Student: The target is a DUF6894 domain-containing protein from Bradyrhizobium.

Target sequence: MKKFFFDLAGELPAHDVLGRQCKSDEEAKDHAQFIAHRIGTERPTFAKPGNYISVRDESGREVFEAPIKPTIRTQVARH

Starting minibinder: MSVVEKLEEIFKLFAKIAEGEGDPEKLEEEVLKLASRLSPKVRKLVEPALEELLSGKAEIFSEYHDGEPTVFYLKTDSAMEELQKILEEELKKQ

Here is the predicted structure of the unmutated complex.
Amino acid sequence: MKKFFFDLAGELPAHDVLGRQCKSDEEAKDHAQFIAHRIGTERPTFAKPGNYISVRDESGREVFEAPIKPTIRTQVARH
Amino acid sequence: MSVVEKLEEIFKLFAKIAEGEGDPEKLEEEVLKLASRLSPKVRKLVEPALEELLSGKAEIFSEYHDGEPTVFYLKTDSAMEELQKILEEELKKQ
Repeated sequence: MKKFFFDLAGELPAHDVLGRQCKSDEEAKDHAQFIAHRIGTERPTFAKPGNYISVRDESGREVFEAPIKPTIRTQVARH
Repeated sequence: MSVVEKLEEIFKLFAKIAEGEGDPEKLEEEVLKLASRLSPKVRKLVEPALEELLSGKAEIFSEYHDGEPTVFYLKTDSAMEELQKILEEELKKQ
């Protein structure tokens, strides 16, 4: 288990206060993508180009960035 | 509850108060009860942080994944930022 922090970065930066224990870097990346999607769906203010989730490890080093984008509906008829 | 667990719960309660979840008077009472079991340095920070939150000077919210919150703290007032620094220091002691 390693602790990671998932800051909002960009125009309206915010600190992740609690952090999250993850089993691996891959789990942290999945969580960042999930949170980025939630914020992009529920908080339109953050759903702009240049806003993202910055994943930091315990040393403070950024290990992954997940863009925050509004939900885009995939056109099923194209297949 | 450990010092880390008390501080984490306080931040979760702060996010609930900011988002208007539940009864604010009861949530504030819980914050102060947890703070009373922490060091004087921490207690002296919790009350001004709570007051600035209630006045709209601090912005905080949470997003849940698998029942666990990520608590985002936007604009910094000095008391809440100092509480966050103390939590970070306590986490390093584990």

All structures and outcomes here are computed predictions, with no binding measured.

The first trial makes two binder edits, L to R at position 74 and K to E at position 75. What happens?

Tutor: L74, on strand 2, rests against target A14, while K75, in the following loop, has no stable partner. The pair ranks higher and becomes the parent, the design that further edits build on. R74 now meets target L12 and E75 meets target H15, although binder E68 loses its salt bridge to target R20. Either edit could account for the gain.

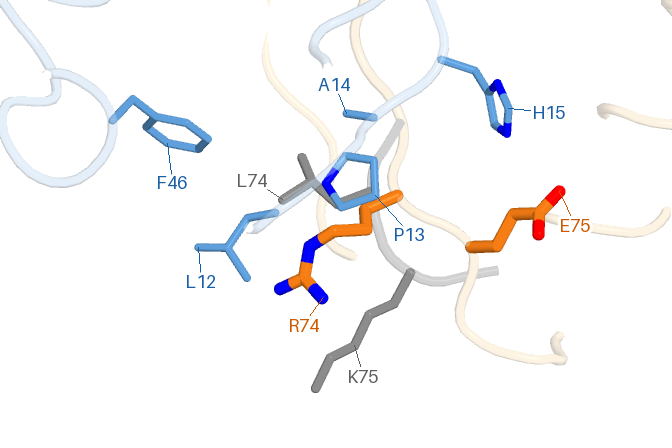
L to R at position 74 and K to E at position 75, with old side chains gray, new ones orange, and target L12, P13, A14 and H15 blue. In every panel, a dashed line is a polar contact in that particular model; only those that persist from model to model count as bonds in the text.

Student: What about F to R at position 61?

Tutor: F61, on strand 1, lies against target R43. The variant ranks far lower and has no reliable bound pose. Placing a positive charge beside that arginine probably causes repulsion.

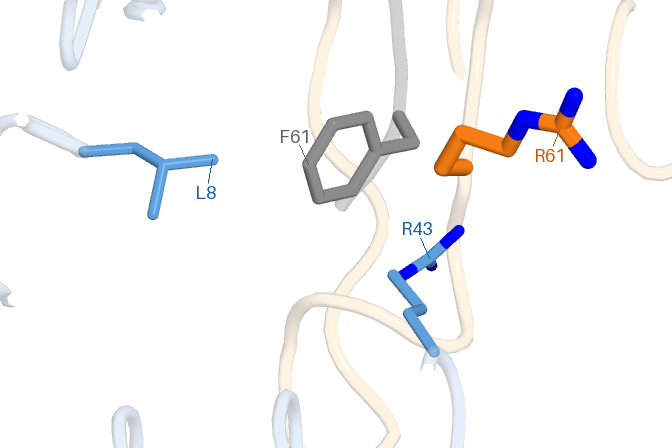
F to R at position 61, overlaid on the parent's pose, with target L8 and R43.

Student: And E to N at position 63?

Tutor: E63, also on strand 1, forms salt bridges with target R38 and R43 and touches I39, with the target's like-charged E42 nearby. Predicted affinity is much lower, and the binder cannot be placed with confidence. Asparagine is shorter and neutral, so it presumably cannot hold both arginines.

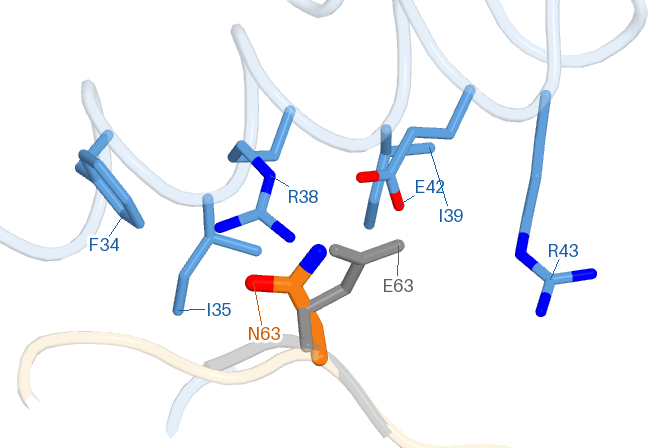
E to N at position 63, with target R38, I39, E42 and R43.

Student: How does E to P at position 19 fare?

Tutor: E19, in helix 1, makes another salt bridge to target R43. The edit is predicted to be harmful. Proline keeps no lasting contact; the missing charge is a likely cause, and proline may also disturb the helix.

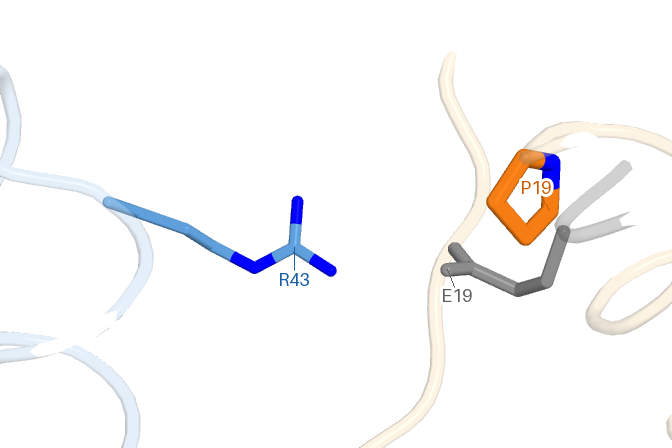
E to P at position 19, with target R43.

Student: Next is Q to H at position 84.

Tutor: In the parent, Q84 of helix 4 touches target H15. The modelled interface improves, and the edit is kept. Histidine reaches both H15 and V17 on the target, so its flat ring may cover this stretch better than the flexible amide.

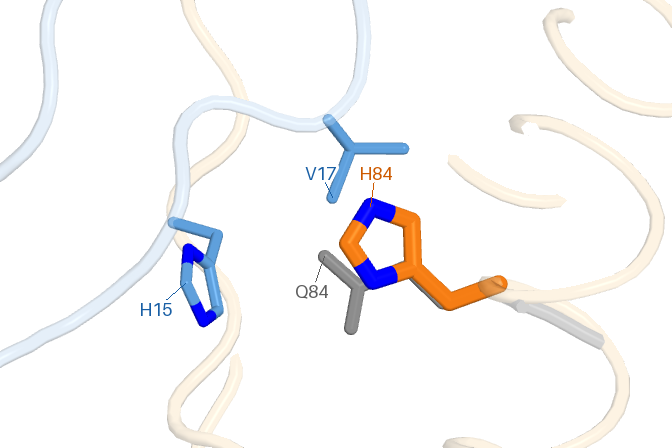
Q to H at position 84, with target H15 and V17.

Student: What does F to G at position 61 do?

Tutor: Here F61 sits against target R43 and F46. The variant is far inferior by the score. Glycine holds neither, binder E19 and S62 lose their bonds to target R43, and binder F72 leaves target L8. New contacts from binder D66 and Y73 do not compensate. The ring seems to support the interactions around it.

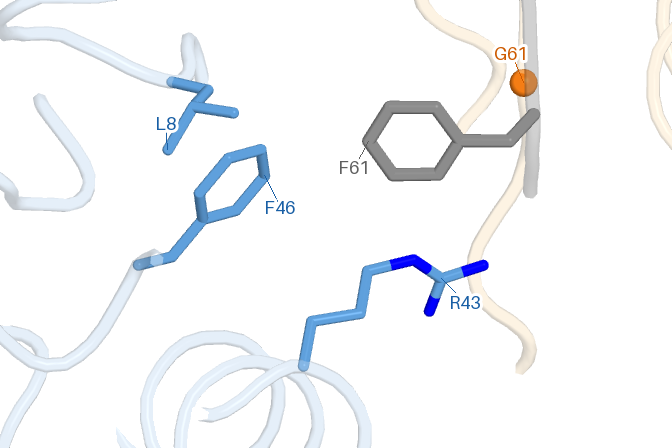
F to G at position 61, with target L8, R43 and F46.

Student: And E to W at position 68?

Tutor: E68, on strand 2, only grazes target R20. This trial ranks lower. Yet tryptophan lies against target L18 and R20 and hydrogen bonds to the backbone of G19. Binder E8 does lose its salt bridge to target K3, which may outweigh these additions.

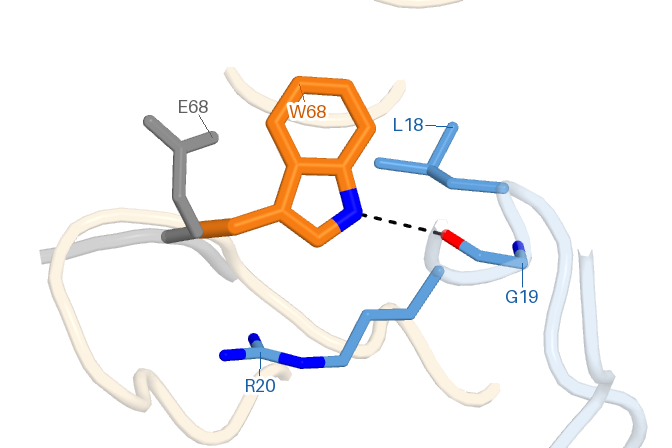
E to W at position 68, with target L18, G19 and R20.

Student: What comes of F to Y at position 61?

Tutor: The parent's phenylalanine contacts target R43 and F46. Predicted affinity is lower with tyrosine. It retains only R43, and binder S62 loses its backbone hydrogen bond to that arginine. The added hydroxyl may fit poorly here, suggesting that an aromatic ring alone is not enough.

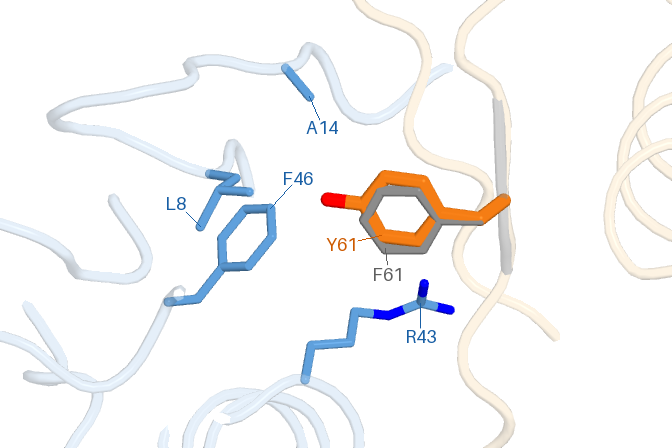
F to Y at position 61, with target L8, A14, R43 and F46.

Student: How about H to R at position 65?

Tutor: H65, on strand 1, nestles among target R20, H31 and F34, hydrogen bonding to H31 and, through backbone, to R20. The rank is essentially unchanged, so the parent stays. Arginine still touches target H31 and F34 and gains a salt bridge to D30, perhaps an even trade for the lost bonds.

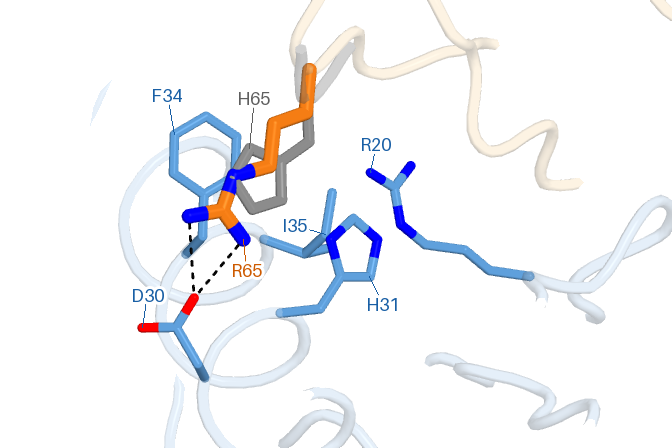
H to R at position 65, with target R20, D30, H31 and F34.

Student: The next trial combines F to Y at position 11, E to P at position 63 and F to K at position 72.

Tutor: F11, in helix 1, touches target V17, and E63 pairs with target R38 and R43. F72, on strand 2, occupies a hydrophobic pocket of target L8, A14, I35, I39 and I53. The combination is predicted to be very harmful, and no trustworthy pose emerges. Burying lysine, removing the acid and putting proline in a strand are all plausible causes.

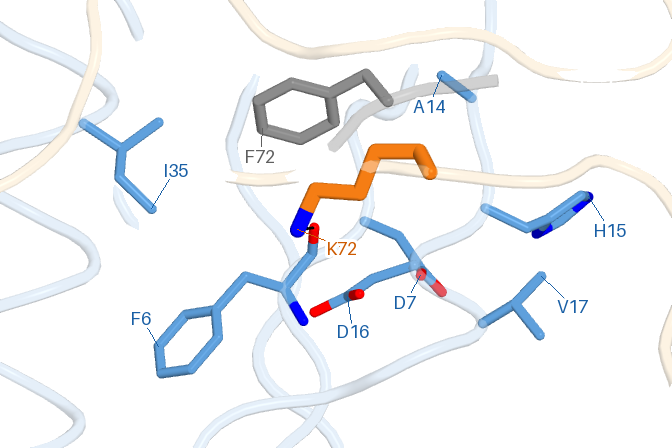
F to K at position 72, with target F6, A14, H15, D16 and I35.

Student: What about F to W at position 72 alone?

Tutor: F72 starts in that same pocket. The variant is superior by the score and becomes the parent. Tryptophan keeps target L8, A14, I35 and I39, gives up I53, adds H15 and D16, and hydrogen bonds to the backbone of F6. Its larger ring probably fills the site while offering an NH donor that phenylalanine lacks.

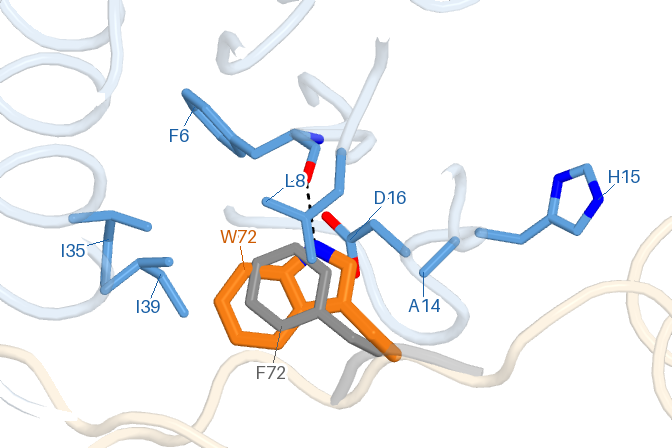
F to W at position 72, with target F6, L8, A14, H15, D16, I35 and I39.

Student: And E to Q at position 63?

Tutor: E63 still bridges target R38 and R43. The modelled interface deteriorates. Glutamine merely leans on R38, and binder E19 and S62 both release target R43. Since glutamine is about the size of glutamate, the negative charge appears to be what matters.

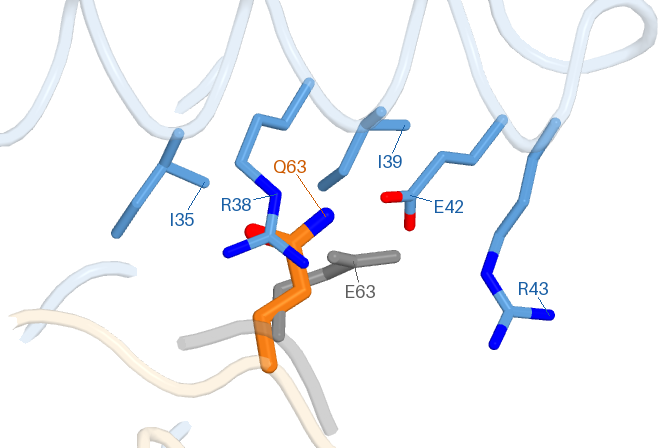
E to Q at position 63, with target R38, E42 and R43.

Student: Now take F to W at position 11, E to D at position 52 and W to F at position 72.

Tutor: F11 touches target V17, E52 in helix 3 has no regular target partner, and W72 fills the pocket. The set ranks about level with the parent and is not kept. W11 stays on V17, D52 remains unengaged, and F72 regains target I53 but lacks the bond to F6. Since tryptophan at 72 is favored on its own, the other edits may offset its removal.

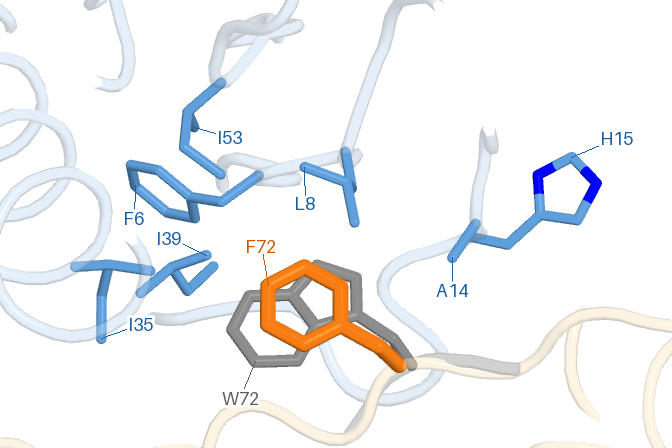
W to F at position 72, with target F6, L8, I35, I39 and I53.

Student: What of E to D at position 8 with H to N at position 84?

Tutor: E8, in helix 1, forms a salt bridge with target K3 and touches L18, while H84 covers target H15 and V17. Together the edits rank much lower. D8 keeps L18 but loses the bridge, and N84 only brushes V17. Both smaller side chains seem to lack reach, though their effects cannot be separated.

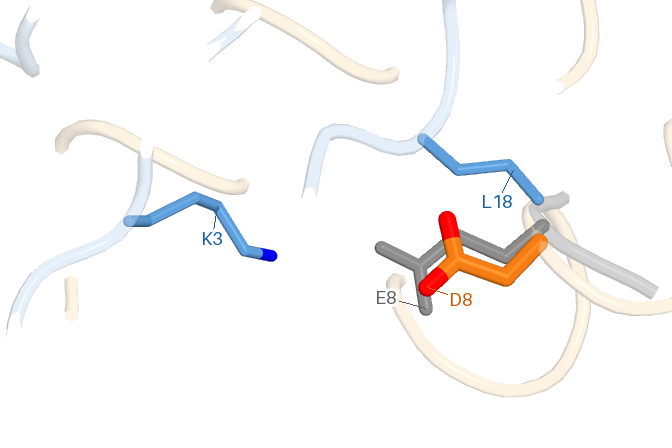
E to D at position 8, with target K3 and L18.

Student: Then come F to A at position 61, E to D at position 63 and E to D at position 75.

Tutor: F61 now touches target L8, A14, R43 and F46, E63 bridges both target arginines, and E75 skims target H15. Predicted affinity is lower. A61 and D75 make no persistent contact, D63 bridges only R38, and binder E19 and S62 lose target R43. Letting go of that arginine probably contributes.

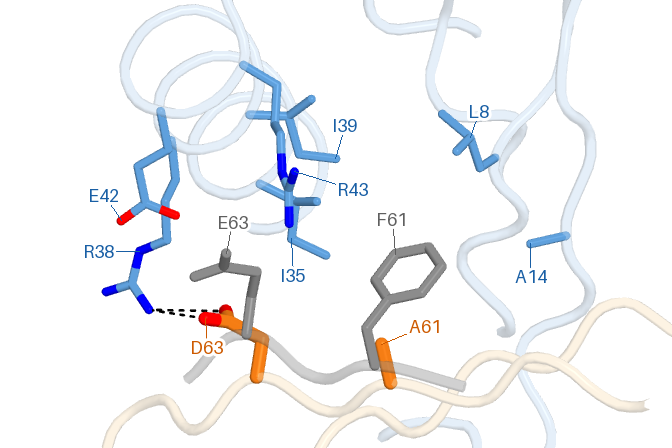
E to D at position 63 and F to A at position 61, with target L8, A14, R38 and R43.

Student: How about F to M at position 61, H to L at position 65 and Y to M at position 73?

Tutor: F61 has those same partners, and H65 engages target R20, H31 and F34. Y73, on strand 2, pairs backbone to backbone with target H15 and lies over H15 and V17. The result is inferior by the score. On the target, M61 keeps R43 and F46, L65 touches H31 and F34 without hydrogen bonds, and M73 retains only the backbone pairing. The rings probably fit better, but no single edit can be blamed.

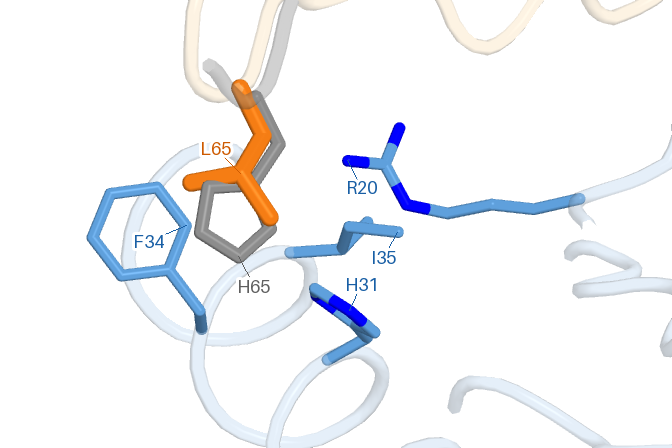
H to L at position 65, with target R20, H31 and F34.

Student: What about F to W at position 11, P to E at position 40 and A to I at position 79?

Tutor: F11 rests on target V17, while P40 in helix 3 and A79 in helix 4 have no consistent target contact. The set is predicted to be helpful and becomes the parent. W11 still meets V17, E40 and I79 remain unengaged, and binder E75 gains packing against target P13. These contacts do little to explain the gain or assign it to one edit.

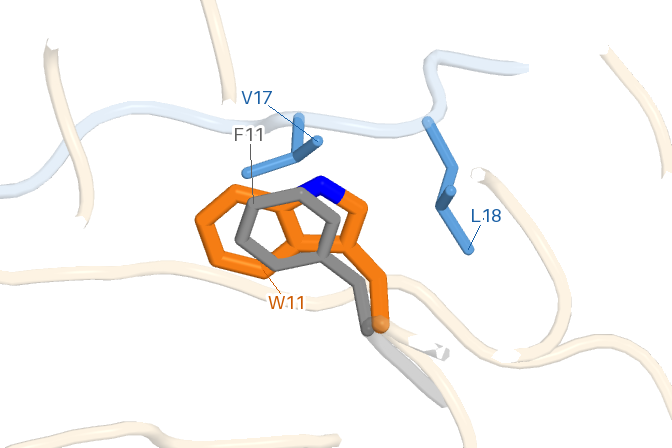
F to W at position 11, with target V17 and L18.

Student: Next are K to I at position 6, H to R at position 65 and L to F at position 87.

Tutor: K6, in helix 1, has no stable partner, H65 hydrogen bonds to target R20 and H31, and L87, in helix 4, just reaches target V17. The set is predicted to be harmless but brings no clear gain, so the parent stays. Neither I6 nor F87 engages the target. R65 again exchanges target R20 for a salt bridge to D30, apparently at little net cost.

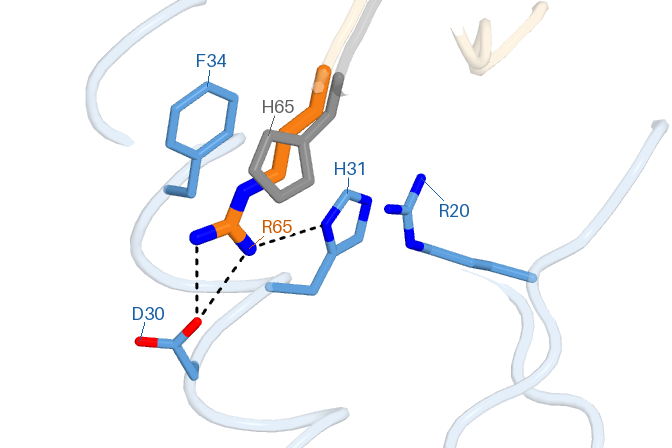
H to R at position 65, with target R20, D30, H31 and F34.

Student: And E to D at position 68 with E to M at position 75?

Tutor: E68 makes glancing contact with target R20, while E75 shares a backbone hydrogen bond with target P13 and touches P13 and H15. The pair ranks far lower. With no dependable pose, contacts cannot explain why, though methionine might unsettle the loop beside target P13.

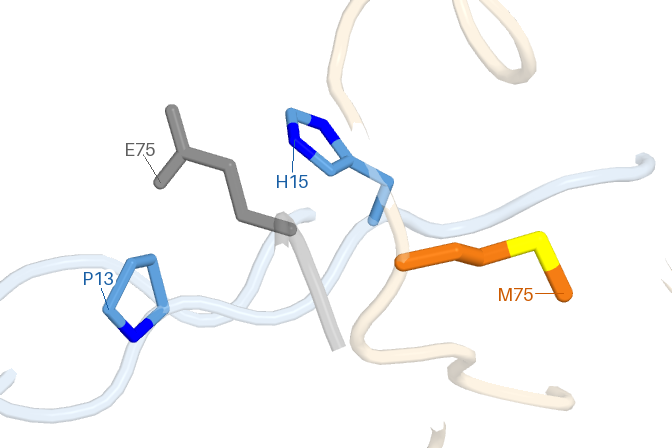
E to M at position 75, with target P13 and H15.

Student: Which design is best overall?

Tutor: The current parent, which ranks far higher than the start and has a confidently predicted interface. It carries W11, E40, W72, R74, E75, I79 and H84.

Final sequence: MSVVEKLEEIWKLFAKIAEGEGDPEKLEEEVLKLASRLSEKVRKLVEPALEELLSGKAEIFSEYHDGEPTVWYRETDSIMEELHKILEEELKKQ

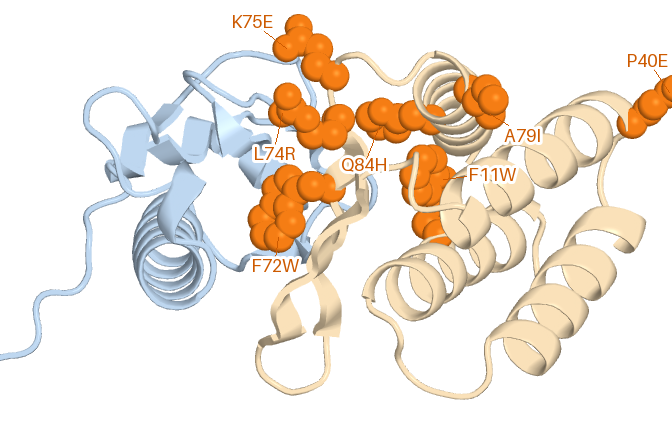
The final complex, with the target pale blue, the binder pale orange and side chains that differ from the start as orange spheres.

Student: So what does this target want from a binder?

Tutor: The predictions favor a strand and loop whose backbone, at binder positions 71, 73 and 75, pairs with target V17, H15 and P13. Position 72 suits a large aromatic in the pocket by target L8, I35 and I39, preferably tryptophan with its extra hydrogen bond. Histidine at 84 and an aromatic at 11 cover target V17.

They also favor surrounding target R43, with phenylalanine at binder position 61 and glutamates at 19 and 63, the latter reaching target R38 too. Glutamate at 8 pairs with target K3, and position 65 accepts histidine or arginine.

They disfavor neutralizing binder E63, replacing F61 even with tyrosine, proline at 19 and tryptophan at 68. Combined edits also caution, less directly, against lysine at 72 and against shortening the interface glutamates to aspartate.